The target was a HicB-like antitoxin domain protein from Pseudomonadota, possibly one domain of a longer chain, and the binder was a nanobody of 125 residues. Every structure and binding effect described here was computed, and none was measured.

Target sequence: MRYAIVIERAGNNFSGYVPDLPGCVATGATVEETETELLSAIQFHLEGLREDGVAAPAAESIVEYVFVPAQPCAPGDAPQAARP

Starting nanobody: DVQLVESGGGLVNPGGSLRLSCAASGRTFSELKFGWFRQAPGKEREFVVAILRSGKTYDAVSLEGRFTISRDNAKNTVYLQINSLRPEDTAVYYCASILKVSRYSFVTEEVYDYWGQGTLVTVSS

Co-folded model of the target and the binder:
Amino acid sequence: MRYAIVIERAGNNFSGYVPDLPGCVATGATVEETETELLSAIQFHLEGLREDGVAAPAAESIVEYVFVPAQPCAPGDAPQAARP
Amino acid sequence: DVQLVESGGGLVNPGGSLRLSCAASGRTFSELKFGWFRQAPGKEREFVVAILRSGKTYDAVSLEGRFTISRDNAKNTVYLQINSLRPEDTAVYYCASILKVSRYSFVTEEVYDYWGQGTLVTVSS
């Protein structure tokens, strides 16, 4: 089973969270340490749910990158008046 | 209701060790999950370690494994062993417990239903 994770720069370190496991978070000095800590946090959280007879949330989230075209330099500089 | 009473705090030298205790009453101890939090002067309260009913534990990586939680079901007591104490470990240490796990993480203080009043640990320099 694979849960998506998101790792963000947080000042001088990194912070990670798990979209399908709300509140499951970890921090670390590097991206790699944060991933390792997130794995440990996920395993601990799932064990806690199992002990209480609560089903683990489905791993449904998909994280994607989308391309966002660059904005023109300064509005009004562009020569688009030549072609309406 | 659950009542939690911490003890074992005090003044210690850097590099020393200390064991905190948290006596729990009011419910069957074996049904509870526990955590330790701490609050240094002027800081927000932060997660230290947690322990499940099974005895499985999880600790904050920033504490470099110097903090160990354990439980003794026969004595209805949770312990926090603190090794290699540093001045920055000076804080009020709180025991907290959860009866029923929610979908939220054990590192989040809002999920803990019951809290002790805390015990002060001071590490001299």

The site, numbered sequentially along each chain, lay on a helical face of the target and an adjoining strand and loop. The helix offered the aromatic ring of Phe44, an exposed patch at Gly48, and the acidic Glu47, Glu51 and Asp52, while the loop contributed Pro22 and Gly23. The nanobody met this surface mainly through its CDR2 and CDR3 loops. Each mutant was made from the running best, initially the starting nanobody, and replaced it only if predicted to bind better.

The first mutant had arginine in place of Tyr58 in CDR2 and glycine in place of Arg103 in CDR3. The tyrosine had rested on target Ser40, Ala41 and Phe44, and Arg103 had made a backbone hydrogen bond to target His45. With both changes introduced, the predicted verdict for binding was improvement, and they were carried forward. Arg58 still lay against Ala41 and Phe44 but also hydrogen-bonded to the backbone of target Val25, as suits a long side chain with a polar tip. Gly103 made no lasting contact, while neighboring Tyr104 moved from target Pro22 onto the helix. Either change could have been responsible.

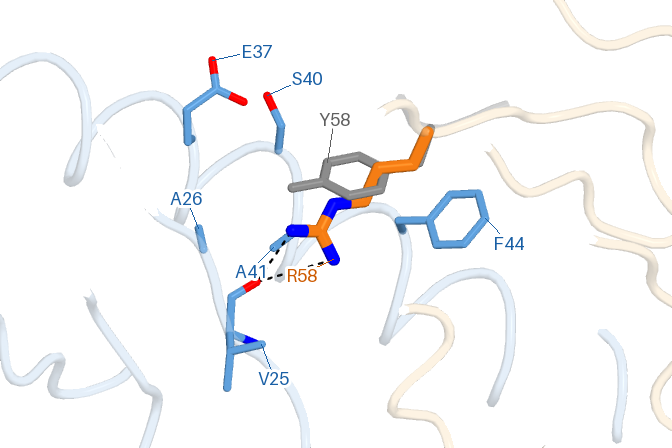
Arginine in place of Tyr58 near target Val25, Ala41 and Phe44, with the old side chain gray, the new one orange and target residues blue. Dashes in these pictures mark polar contacts in a single prediction; the text counts only contacts that most of the models share.

The next mutant had tyrosine in place of Arg58 and glycine in place of Tyr104. Arg58 had bridged the target's strand and helix, and Tyr104 had covered target His45, Gly48, Leu49 and Asp52, hydrogen-bonding to His45 and Asp52. Computationally, this mutant bound less well than the running best. Tyr58 resumed its old packing without the Val25 bond, and Gly104 only grazed the target. Either loss could have contributed.

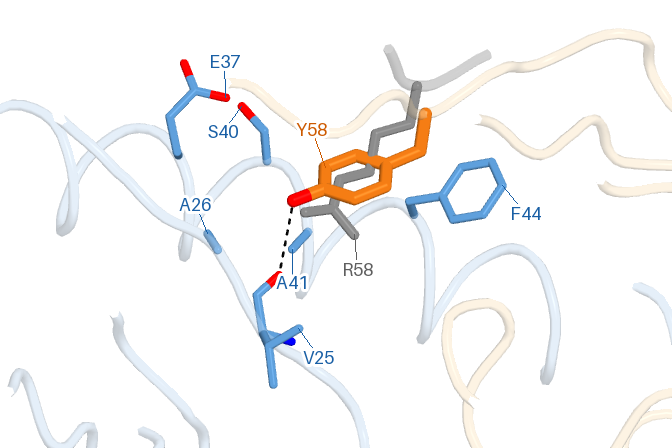
Tyrosine in place of Arg58, near target Val25, Ser40, Ala41 and Phe44.

Tyrosine was then put in place of Ser105, a CDR3 residue that sat against target Gly23 and hydrogen-bonded to its backbone. In comparison to the running best, the mutant showed a loss of predicted affinity. Tyr105 scarcely reached Gly23, and the binder's Tyr104 stopped packing against target Asp52. A small hydroxyl side chain could probably approach the loop backbone where a large ring could not.

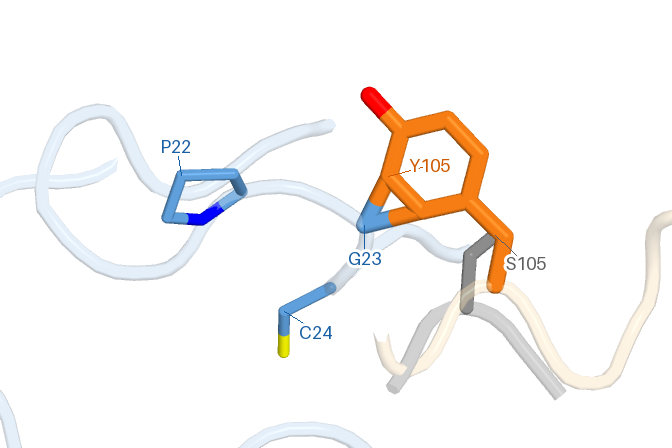
Tyrosine in place of Ser105, beside target Pro22, Gly23 and Cys24.

Another mutant had glutamate in place of Arg58, the residue that reached across target Ala41 and Phe44 to Val25. This change was predicted to reduce affinity, and the binder could not be placed reliably on the target. Glutamate is shorter and normally cannot donate a hydrogen bond to a backbone carbonyl, and its charge was probably unwelcome near target Glu37.

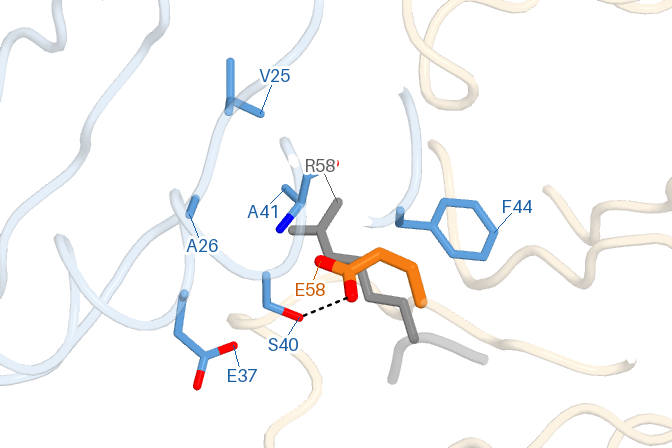
Glutamate in place of Arg58, with target Val25, Glu37, Ala41 and Phe44.

Tryptophan was tried in place of Tyr104, whose ring lay along the target helix from His45 to Asp52. Introduced into this binder, it was a setback for predicted binding. The backbone hydrogen bond to His45 survived, but the packing and the bond from this position to Asp52 did not. The larger ring may have fitted this stretch of helix poorly.

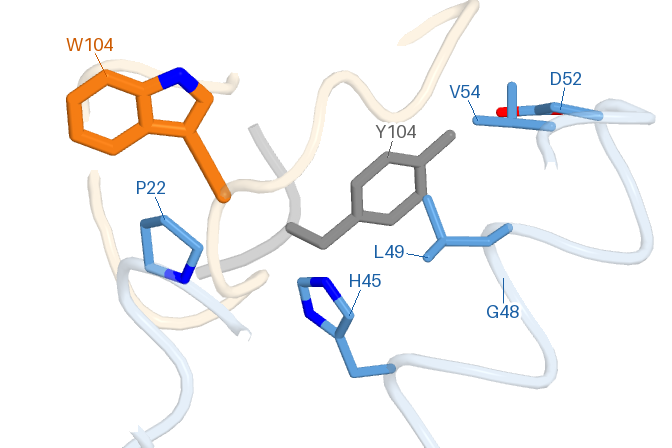
Tryptophan in place of Tyr104, near target His45, Gly48, Leu49 and Asp52.

One mutant combined valine in place of Lys56 in CDR2 with proline in place of Val107 in CDR3. The lysine had leaned on target Phe44 and Glu47, whereas Val107 only brushed target Val25. Judged against the running best, its modelled hold was about as firm, and the changes were not kept. Val56 retained only Glu47, and Pro107 stayed at the margin. New hydrogen bonds from Arg58 and Ser105 to the target backbone may have offset the lost packing.

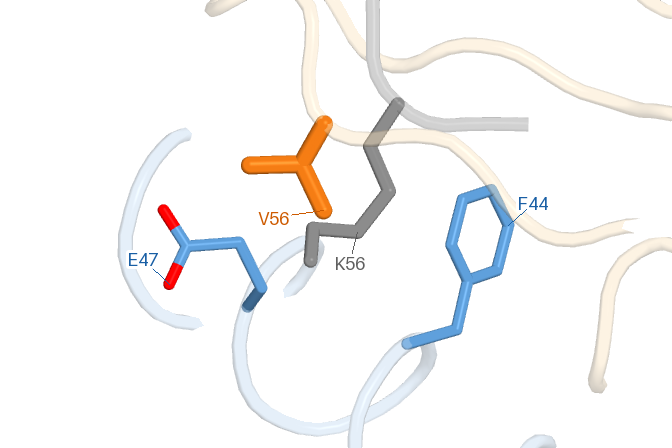
Valine in place of Lys56, beside target Phe44 and Glu47.

Leucine was next put in place of Ala50, a CDR2 residue whose methyl group touched target Phe44. With this change, the predicted verdict was severe impairment, and no dependable bound arrangement emerged. Although leucine often pairs well with an aromatic ring, there was probably no room for it here.

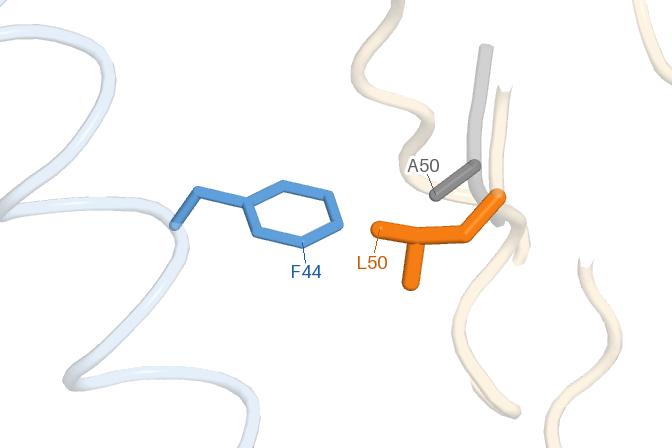
Leucine in place of Ala50, next to target Phe44.

Serine was tried in place of Leu52, which lay in CDR2 against target Phe44, Glu47, Gly48 and Glu51. Computationally, the mutant bound far less well than the running best, and its position on the target was uncertain. Glycine leaves an open patch on a helix that a nonpolar side chain can cover, and the small, polar serine presumably left it bare.

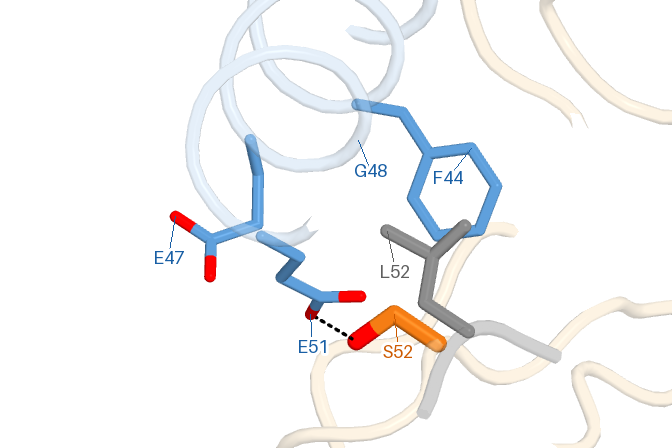
Serine in place of Leu52, facing target Phe44, Glu47, Gly48 and Glu51.

Another mutant had phenylalanine in place of Ser105, the hydrogen-bond partner of target Gly23. In comparison to the running best, it lost predicted affinity. The ring did settle against target Pro22, Gly23 and Val25, but the hydrogen bond was gone, and the binder's Tyr104 lost contact with target Gly48 and Asp52. As with tyrosine, bulk here appeared to disturb the neighboring residue.

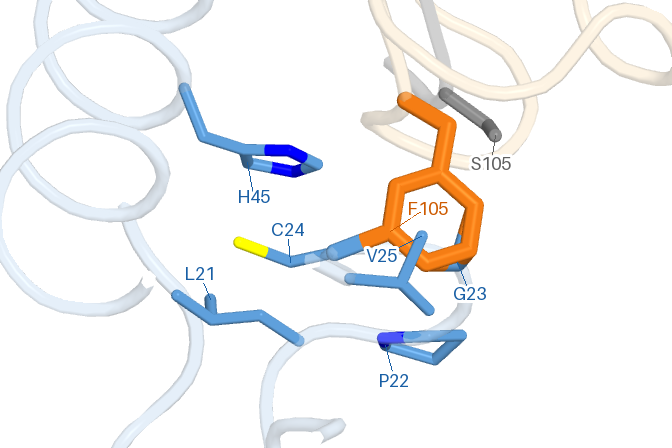
Phenylalanine in place of Ser105, near target Pro22, Gly23 and Val25.

Isoleucine was then put in place of Arg58, which lay on target Ala41 and Phe44 and bonded to Val25. The change was predicted to weaken binding, and it yielded no trustworthy model of the complex. Isoleucine carries no charge, so repulsion could not explain every loss at this position. Arginine's reach and hydrogen-bonding tip seemed to matter.

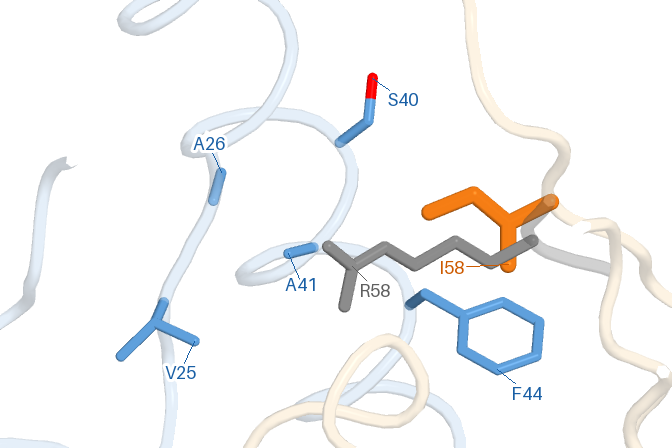
Isoleucine in place of Arg58, with target Val25, Ala41 and Phe44.

The next mutant had leucine in place of Tyr104 and isoleucine in place of Val107. The tyrosine had made broad contact with the target helix, while the valine lay just at the edge of target Val25. Introduced together, the changes were an improvement for predicted binding and entered the running best. Leu104 left the helix and only skimmed target Pro22 and Gly23, but Ile107 now packed against Val25. Elsewhere Ser54, Lys56 and framework Val61 gained contact with target Glu47, Gln43 and Glu33, respectively. The tyrosine's contacts were thus dispensable in this pairing, perhaps because the whole binder seated differently, though neither change was tested alone.

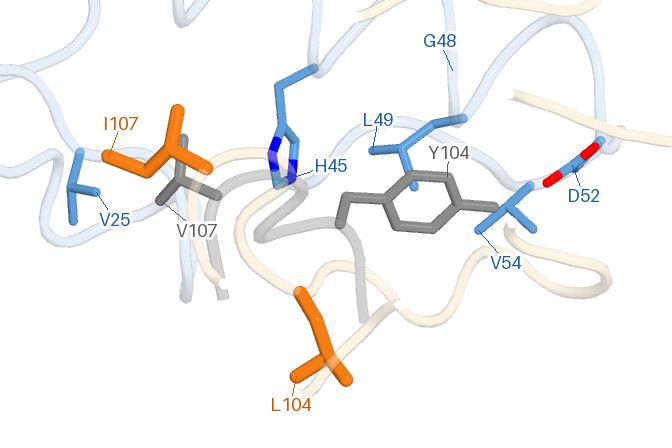
Leucine in place of Tyr104 and isoleucine in place of Val107, with target Val25, His45, Gly48, Leu49 and Asp52.

In CDR2, threonine in place of Ser54 was combined with tyrosine in place of Thr57. The serine had hydrogen-bonded to target Glu47 and Glu51, and Thr57 had hardly touched target Phe44. Judged against the running best, the mutant's modelled hold was much looser. Thr54 kept Glu51 but lost Glu47, and Tyr57 added no packing. Lys56 and Arg58 formed salt bridges with target Glu47 and Glu37, but Lys56 left Gln43 and Phe44, and Arg58 gave up Val25. The new ion pairs apparently did not make up for these losses.

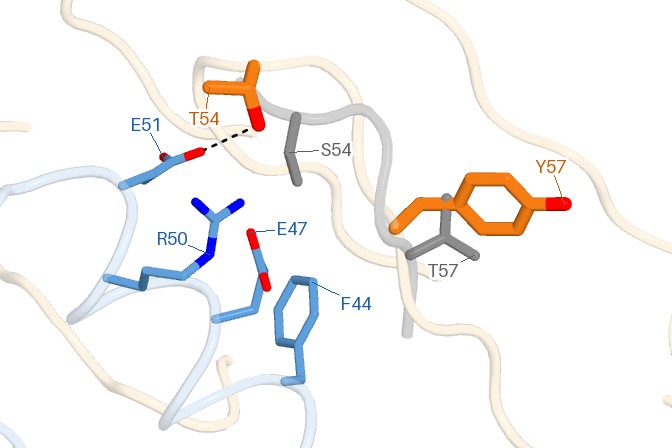
Threonine in place of Ser54 and tyrosine in place of Thr57, near target Phe44, Glu47 and Glu51.

Glutamate in place of Arg58 was then paired with isoleucine in place of Leu104. The arginine had kept its bond to target Val25, while the leucine lay loosely by the target loop. With both introduced, the predicted verdict was severe impairment, and the binding arrangement could not be settled. Glutamate had already been unfavorable alone, so the result said little about Ile104.

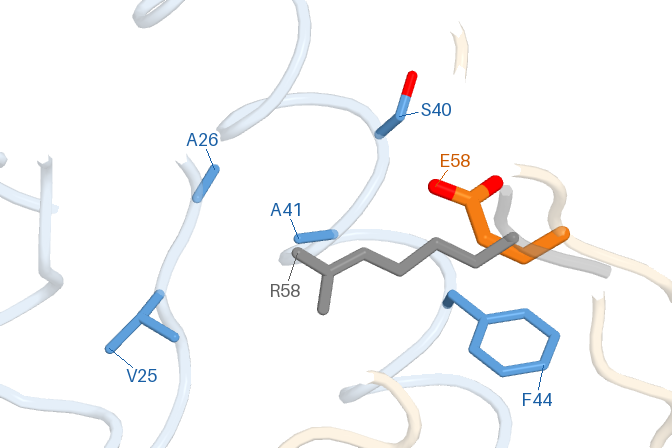
Glutamate in place of Arg58, shown with target Val25, Ala41 and Phe44.

Glycine was tried in place of Val111, a CDR3 residue with no persistent target contact. Computationally, this mutant bound more favorably than the running best and succeeded it. Gly111 made no contact either, but Lys100 now touched target Asp52 and Val101 touched target Leu49, while Arg53 lost its salt bridges to target Glu51 and Asp52. These shifts did not clearly explain the gain, although glycine may have let CDR3 settle differently.

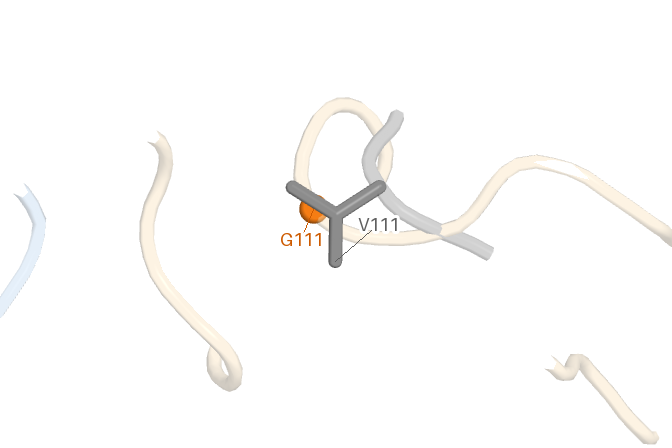
Glycine in place of Val111, with no target residue close enough to be drawn.

Another mutant had isoleucine in place of Arg58 and lysine in place of Val101. Arg58 had linked target Val25 with Ala41 and Phe44, while Val101 in CDR3 had covered target Gly48 and Leu49 and made a backbone hydrogen bond to Asp52. In comparison to the running best, the mutant showed a large loss of predicted affinity. Ile58 kept the packing but not the Val25 bond, and Lys101 only grazed Asp52. Isoleucine had been unfavorable alone, and uncovering the nonpolar patch may have added to the cost.

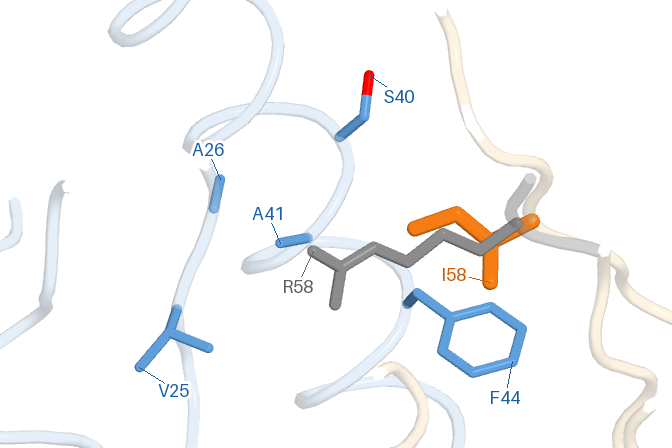
Isoleucine in place of Arg58, beside target Val25, Ser40, Ala41 and Phe44.

Arginines were next put in place of Ile98 and Leu99 in CDR3. Ile98 had stood clear of the target, and Leu99 had just brushed target Asp52. The pair was predicted to enhance affinity and was carried forward. Neither arginine made a firm contact. However, Arg53 regained its salt bridge to Asp52, Val101 reached target His45, and Gly103 formed a backbone hydrogen bond with target Pro22, while the contacts of Ala50 with Phe44 and of Lys100 and Val101 with Asp52 lapsed. Longer-range attraction to the acidic helix, or an altered loop shape, may have helped.

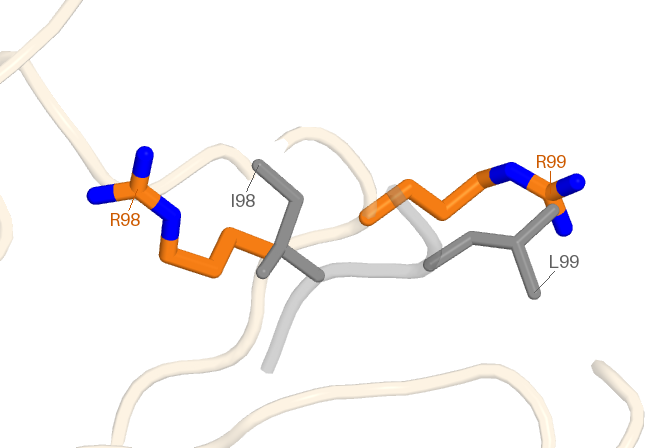
Arginines in place of Ile98 and Leu99, with no target residue near enough to appear.

One mutant had tyrosine in place of Lys33 in CDR1 and glutamine in place of Leu52. The lysine had formed a salt bridge with target Asp52, and the leucine had covered target Phe44, Glu47 and Gly48. Together the changes were a major setback for predicted binding and left no credible bound structure. The result agreed with that for serine at binder position 52, though the loss of lysine's charge could also have counted.

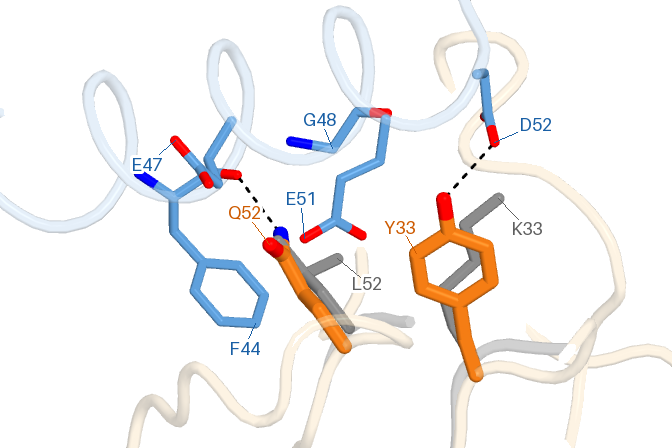
Tyrosine in place of Lys33 and glutamine in place of Leu52, near target Phe44, Gly48 and Asp52.

Valine in place of Thr57 was combined with isoleucine in place of Val101. Thr57 had lain at the fringe of target Phe44, and Val101 against target His45, Gly48 and Leu49. Judged against the running best, the mutant's modelled hold was looser. Val57 remained peripheral, while Ile101 kept the same packing and added a backbone hydrogen bond to target Asp52. Gly103 switched its bond from target Pro22 to Gly23, and Lys33 gained a salt bridge to target Glu51. The contacts offered no clear reason for the loss.

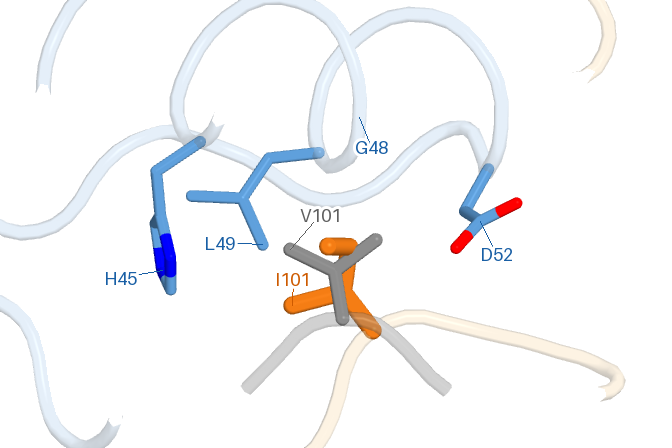
Isoleucine in place of Val101, against target His45, Gly48, Leu49 and Asp52.

The best design overall was therefore the mutant that had gained Arg98 and Arg99, and it also carried Arg58, Gly103, Leu104, Ile107 and Gly111. It was predicted to bind far better than the starting nanobody, with a confidently modelled interface.

Final nanobody: DVQLVESGGGLVNPGGSLRLSCAASGRTFSELKFGWFRQAPGKEREFVVAILRSGKTRDAVSLEGRFTISRDNAKNTVYLQINSLRPEDTAVYYCASRRKVSGLSFITEEGYDYWGQGTLVTVSS

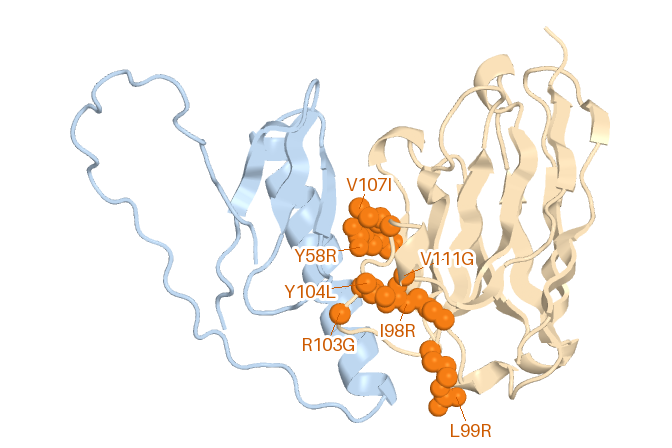
The whole final complex, with the target pale blue, the binder pale orange and side chains that differ from the start as orange spheres.

The predictions favored a binder that covered the nonpolar center of the target helix closely, with Leu52 and Phe106 on target Phe44 and Val101 on target His45, Gly48 and Leu49. At the acidic edge they favored positive and hydrogen-bonding side chains: Lys33 and Arg53 for target Asp52, and Ser54 for target Glu47 and Glu51. Arginine was the preferred residue at binder position 58, where it spanned the gap from the helix to the Val25 backbone. The best CDR3 combined Ile107 against target Val25 with a small serine at 105, glycines at 103 and 111, and added positive charge, although several of these arrived in pairs and could not be credited singly. The predictions disfavored bulk at binder positions 50 and 105, polar residues at 52, tryptophan at 104, and glutamate or isoleucine at 58.